# A minibinder for an AraC/XylS-type helix-turn-helix protein

The target is an HTH araC/xylS-type domain-containing protein from Pseudoalteromonas, possibly just one domain of it.

Target sequence: MLSLFKGVDSAAVLFIAKVDKVLNCLYSDASLSVSQLAKKVALSERQLHRKLTSVAAVTPNEYIRQYRLFQSLPMLRQGSSISQVSHEVGFNSPAYFSACFKKQFSMTPKQYVQSTSDTEG

The site is mostly helical and brings together residues from the target's N-terminal region, middle and C-terminal region. A 93-residue minibinder lies across it.

Starting binder sequence: MSKKEKEKQFEKFAKNQAKDFAGLFRAMPEEKKEKALEDLYKEFVSSSLTYAANQYDEEDLKKLEEALEKGESSPLLEEVEEGVEKMEEIIKQ

All structures and binding effects here are computational predictions, not experimental measurements. Each design adds one mutation to the incumbent, the best design so far, and is compared with it.

## Helix 1 and the adjoining loop

What does K19R do in helix 1, where binder Lys19 only grazes target Arg77?

Prediction: Predicted binding is weaker, and the starting design remains the incumbent. The variant has no reliable bound position. Repulsion between the two arginines is possible, although lysine is also positive.

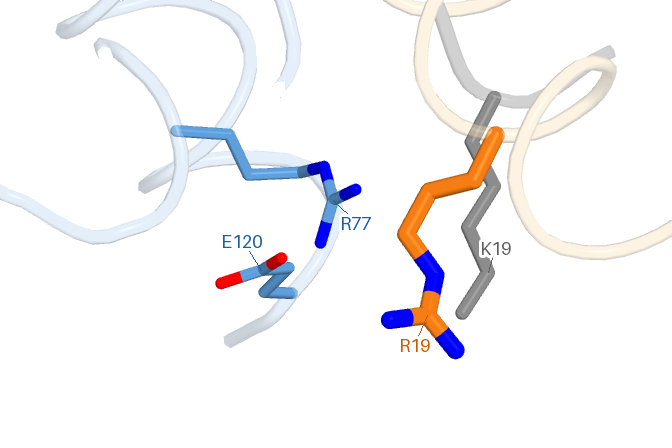
K19R is shown near target Arg77 and Glu120, with the old side chain gray, the new one orange and target residues blue. In every panel, a dashed line is a polar contact in that particular model; the discussion ignores those that don't recur across predictions.

Binder Asn16, also in helix 1, just reaches target Arg77. How does N16W fare?

Prediction: Predicted affinity falls sharply. The new contacts are uncertain, but tryptophan may be too bulky for this edge of the interface.

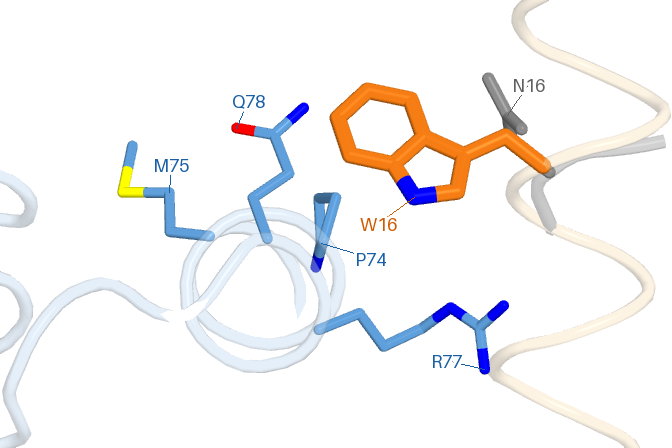
N16W is shown with target Pro74, Met75, Arg77 and Gln78.

What follows from P29F, at a binder loop proline that lightly brushes target Ser106?

Prediction: This design is a poorer predicted binder. Its placement on the target is unresolved; losing proline's rigidity may unsettle the loop.

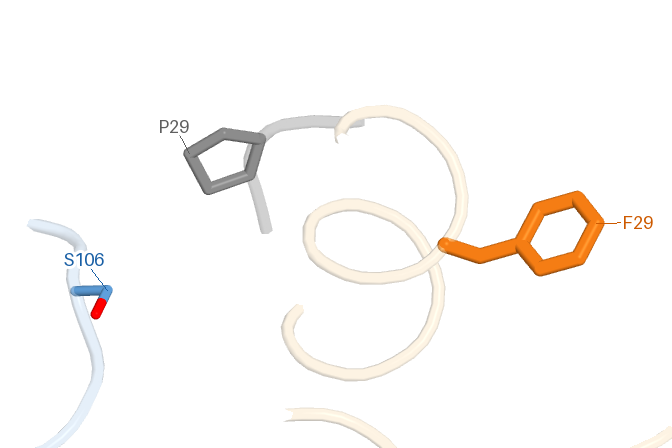
P29F is laid onto the earlier design's pose beside target Ser106.

## Helix 2 and the nonpolar face of helix 1

Binder Leu49 in helix 2 rests against target Val13. What is the effect of L49E?

Prediction: Predicted binding is much weaker, and no dependable complex emerges. Glutamate probably pays a high price for shedding water beside a nonpolar surface.

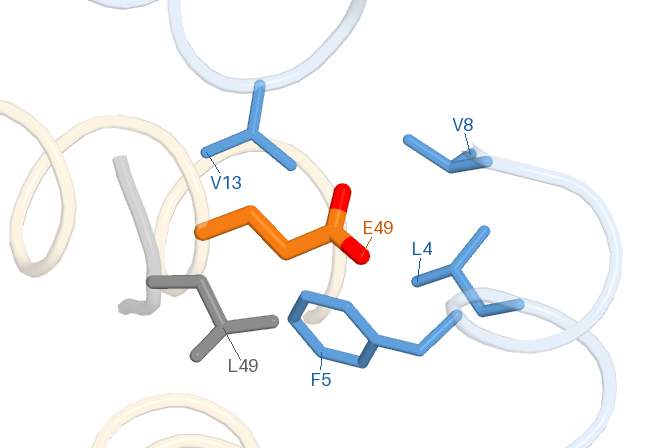
L49E is shown with target Leu4, Phe5, Val8 and Val13.

What about N54E, where binder Asn54 of helix 2 lies against target Lys21?

Prediction: The design is a far poorer predicted binder. A salt bridge to the lysine might seem plausible, but the bound arrangement is too uncertain for contacts to explain the loss.

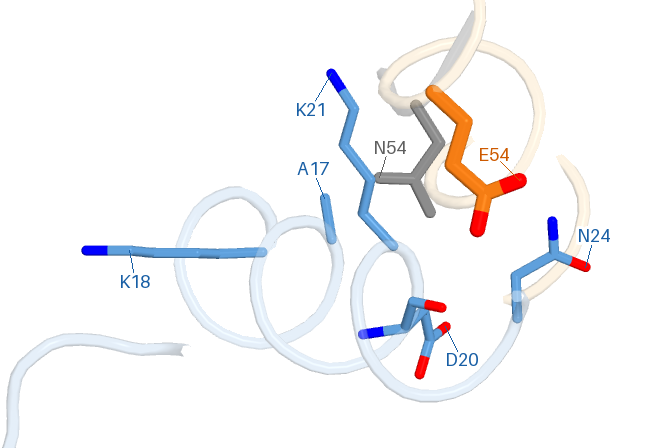
N54E is laid onto the earlier design's pose near target Ala17, Lys18, Asp20, Lys21 and Asn24.

Binder Leu24 in helix 1 nestles among target Leu73, Phe105, Met107 and Tyr112. What does L24Y do?

Prediction: Predicted affinity falls steeply. The variant cannot be placed with confidence, and the likely reason is that this nonpolar pocket fits leucine better than a larger ring with a polar tip.

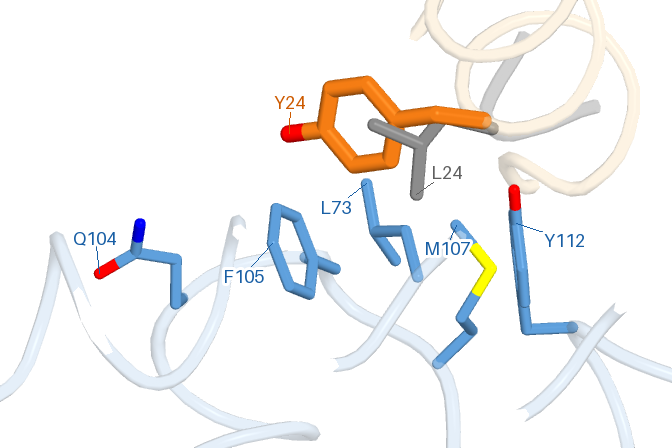
L24Y is shown with target Leu73, Gln104, Phe105, Met107 and Tyr112.

Binder Ser47 in helix 2 has no consistent contact with the target. How does S47R compare?

Prediction: Predicted binding is much stronger, and this design becomes the incumbent. Binder Arg47 lies against target Phe70, suggesting that its long side chain and flat, positive end suit the aromatic ring. Elsewhere, binder Thr50 gains a hydrogen bond to target Asp20, while binder Lys32 loses one to target Ser106.

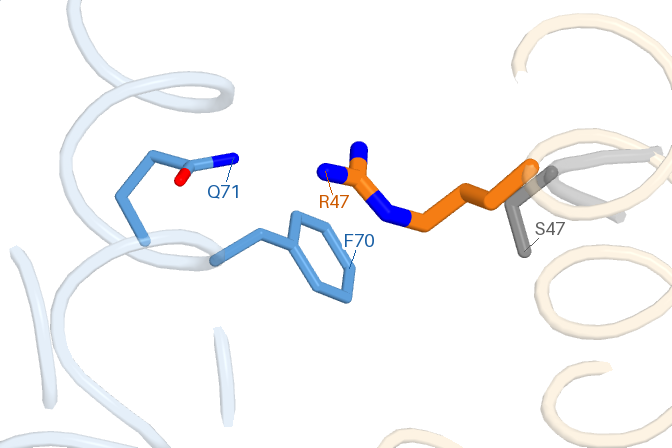
S47R is shown with target Phe70 and Gln71.

Binder Thr50 in helix 2 touches target Val13, Ile16 and Ala17 and hydrogen-bonds to target Asp20. What happens when T50V replaces its hydroxyl with a methyl?

Prediction: Predicted affinity is about the same, so the incumbent keeps threonine. Valine touches all four residues without the hydrogen bond, and binder Leu61, Leu68 and Glu81 lose contact with target Leu14, Ser10 and Leu4, respectively. The shared branched shape may matter more than the hydroxyl.

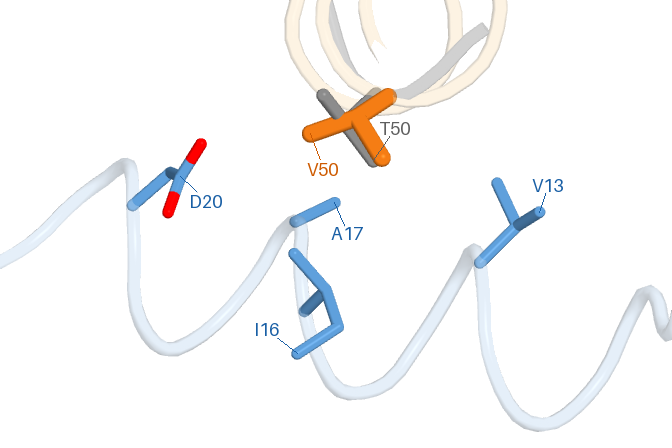
T50V is shown with target Val13, Ile16, Ala17 and Asp20.

In helix 1, binder Phe21 presses against target Phe70. What comes of F21M?

Prediction: This is a much poorer predicted binder. Methionine still reaches Phe70, while binder Asn54 no longer rests on target Ala17. A flexible chain is probably a poor substitute for contact between two rings.

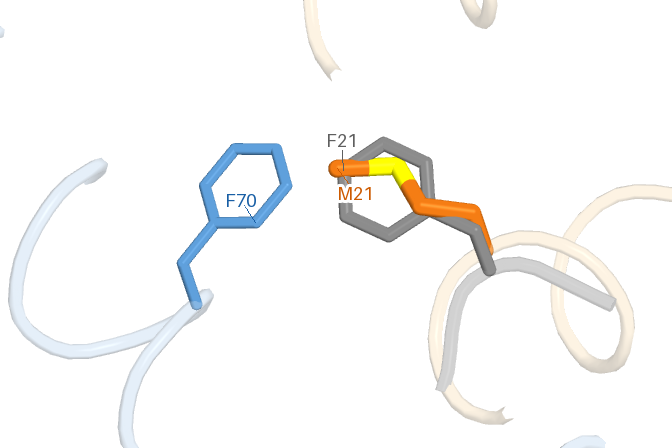
F21M is shown with target Phe70.

Binder Val45 in helix 2 sits against target Leu4 and Phe5. What does the extra carbon of V45I do?

Prediction: Predicted binding is essentially unchanged, and valine stays. Isoleucine has the same partners, though binder Val84 loses contact with target Leu4. Either branched side chain appears to cover this patch adequately.

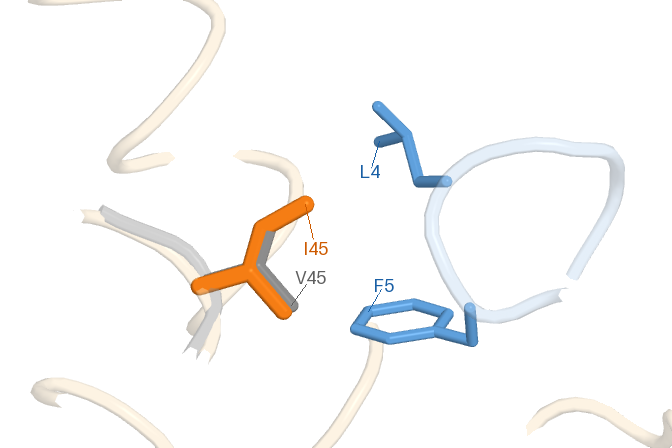
V45I is shown with target Leu4 and Phe5.

## Along helix 1 and its loop

Binder Phe25 in helix 1 makes no regular contact with the target. What is the effect of F25Y?

Prediction: Predicted affinity rises, and the incumbent now carries F25Y as well as S47R. Tyr25 has no regular target contact either. Binder Lys32 regains its hydrogen bond to target Ser106, and binder Asn54 loses contact with target Lys21. The benefit may come indirectly through the binder's shape, but the contacts do not establish a cause.

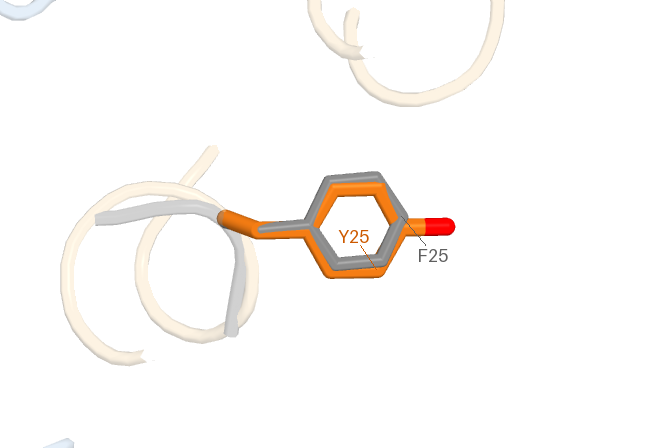
F25Y is shown with no target residue close enough to be drawn.

What does M28F do in the loop, where binder Met28 leans on target Met107?

Prediction: Predicted affinity holds roughly steady, and the incumbent stands. Phe28 touches target Ser106 as well as Met107. Binder Asn54 regains contact with target Lys21, but binder Lys32 loses its hydrogen bond to target Ser106, so gains and losses may cancel.

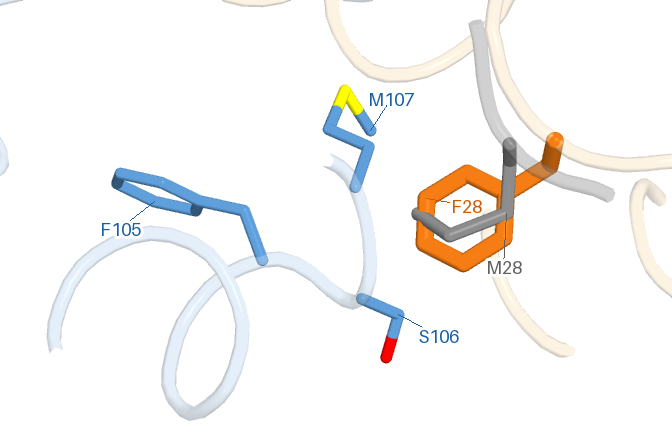
M28F is shown with target Phe105, Ser106 and Met107.

Binder Asn16 in helix 1 still only skims target Arg77. How does the smaller side chain of N16S fare?

Prediction: The design is a comparable predicted binder and is not carried forward. Ser16 hydrogen-bonds to target Arg77, and binder Ile90 meets target Thr119. Together with N16W, this suggests a position that tolerates small polar residues but not bulk, and where a hydrogen bond adds little.

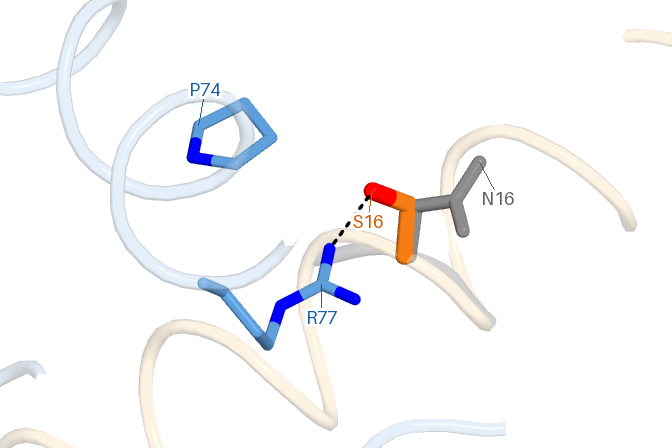
N16S is shown with target Pro74 and Arg77.

What if F21L puts leucine in helix 1 where binder Phe21 meets target Phe70?

Prediction: Predicted binding is far weaker. Leucine scarcely reaches Phe70, and binder Leu68 loses contact with target Ser10. As with methionine, being nonpolar seems insufficient without phenylalanine's size and flat ring.

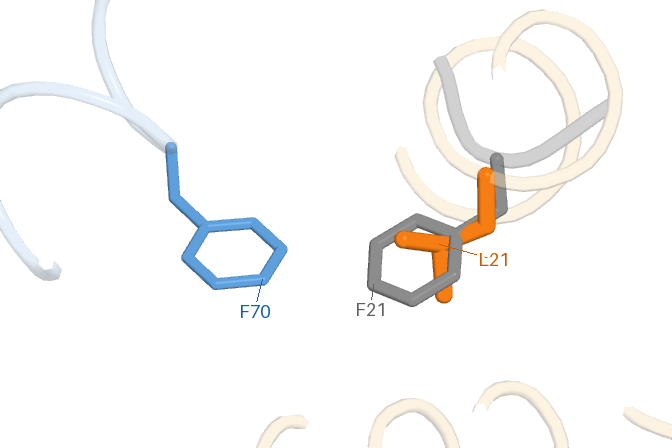
F21L is shown with target Phe70.

Binder Asp20 in helix 1 touches target Leu73 and Pro74, forms a salt bridge with target Arg77 and makes a backbone hydrogen bond to target Tyr112. What does D20V do?

Prediction: There is a large fall in predicted affinity. Valine touches Leu73, Pro74 and Arg77 and keeps the backbone hydrogen bond, which points to the missing salt bridge as the likely cause. Binder Asn54 regains contact with target Lys21, and binder Lys19 no longer holds its like charge close to target Arg77, but these changes do not make up the loss.

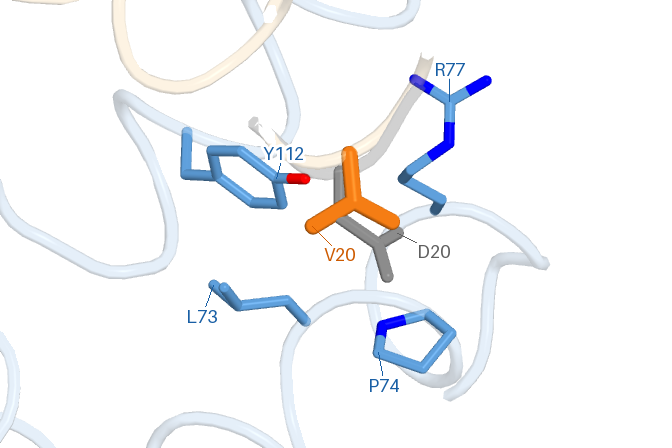
D20V is shown with target Leu73, Pro74, Arg77 and Tyr112.

And D20W, which swaps the same binder aspartate, paired with target Arg77, for a broad aromatic side chain?

Prediction: It is a far poorer predicted binder than the incumbent, with no trustworthy bound arrangement. Like valine, tryptophan cannot form the salt bridge, and it may also crowd the site.

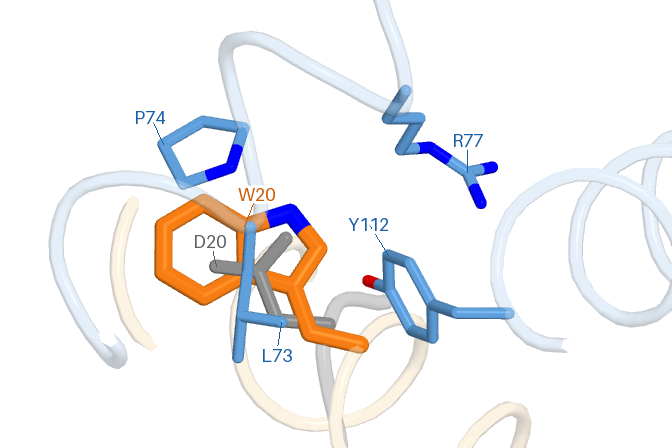
D20W is shown with target Leu73, Pro74, Arg77 and Tyr112.

## Helix 4 and the target's N-terminus

Binder Glu81 in helix 4 lies along target Met1, Leu4 and Phe5. How does E81W fare beside these nonpolar residues?

Prediction: Predicted binding is weaker, so glutamate stays. Tryptophan touches Met1 and Leu4 but not Phe5, which also loses its contact with binder Leu49. The large ring may disturb the fit around this patch.

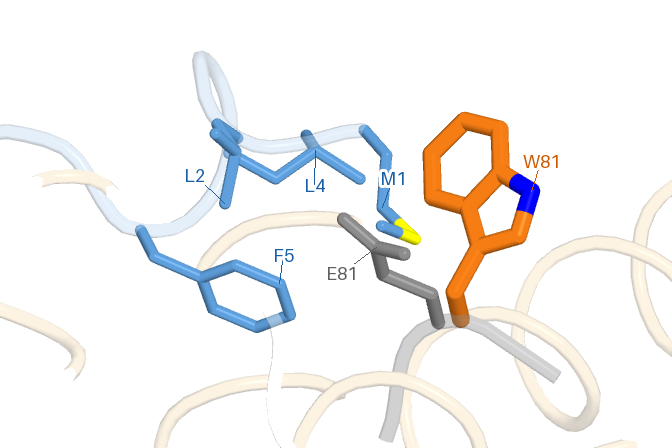
E81W is shown with target Met1, Leu2, Leu4 and Phe5.

## The whole interface

The best design combines S47R and F25Y, and its predicted binding is much stronger than that of the starting design.

Final binder sequence: MSKKEKEKQFEKFAKNQAKDFAGLYRAMPEEKKEKALEDLYKEFVSRSLTYAANQYDEEDLKKLEEALEKGESSPLLEEVEEGVEKMEEIIKQ

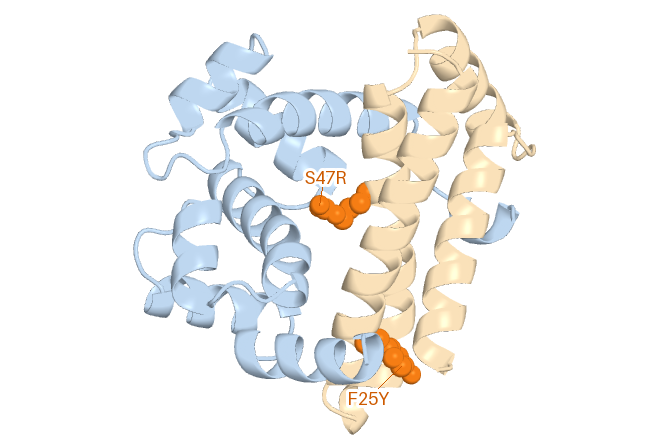
The final complex is shown with the target pale blue, the binder pale orange and the side chains changed by F25Y and S47R as orange spheres.

On binder helix 1, the predictions favor a negative Asp20 against target Arg77, an aromatic Phe21 against target Phe70, and Leu24 in the pocket of target Leu73, Phe105, Met107 and Tyr112. They also prefer tyrosine at binder position 25, apparently for indirect reasons.

On helix 2, they favor Arg47 reaching target Phe70, a nonpolar Leu49 against target Phe5 and Val13, and a neutral Asn54, which in the final design hydrogen-bonds to the backbone of target Ala17. The binder has latitude for valine or isoleucine at 45, threonine or valine at 50, methionine or phenylalanine at 28, and asparagine or serine at 16.

The predictions argue against removing the binder's charge at 20 or its ring at 21, and against glutamate at 49 or 54. They also disfavor the larger residues tried at 16, 19, 24, 29 and 81, even where the facing target surface is nonpolar.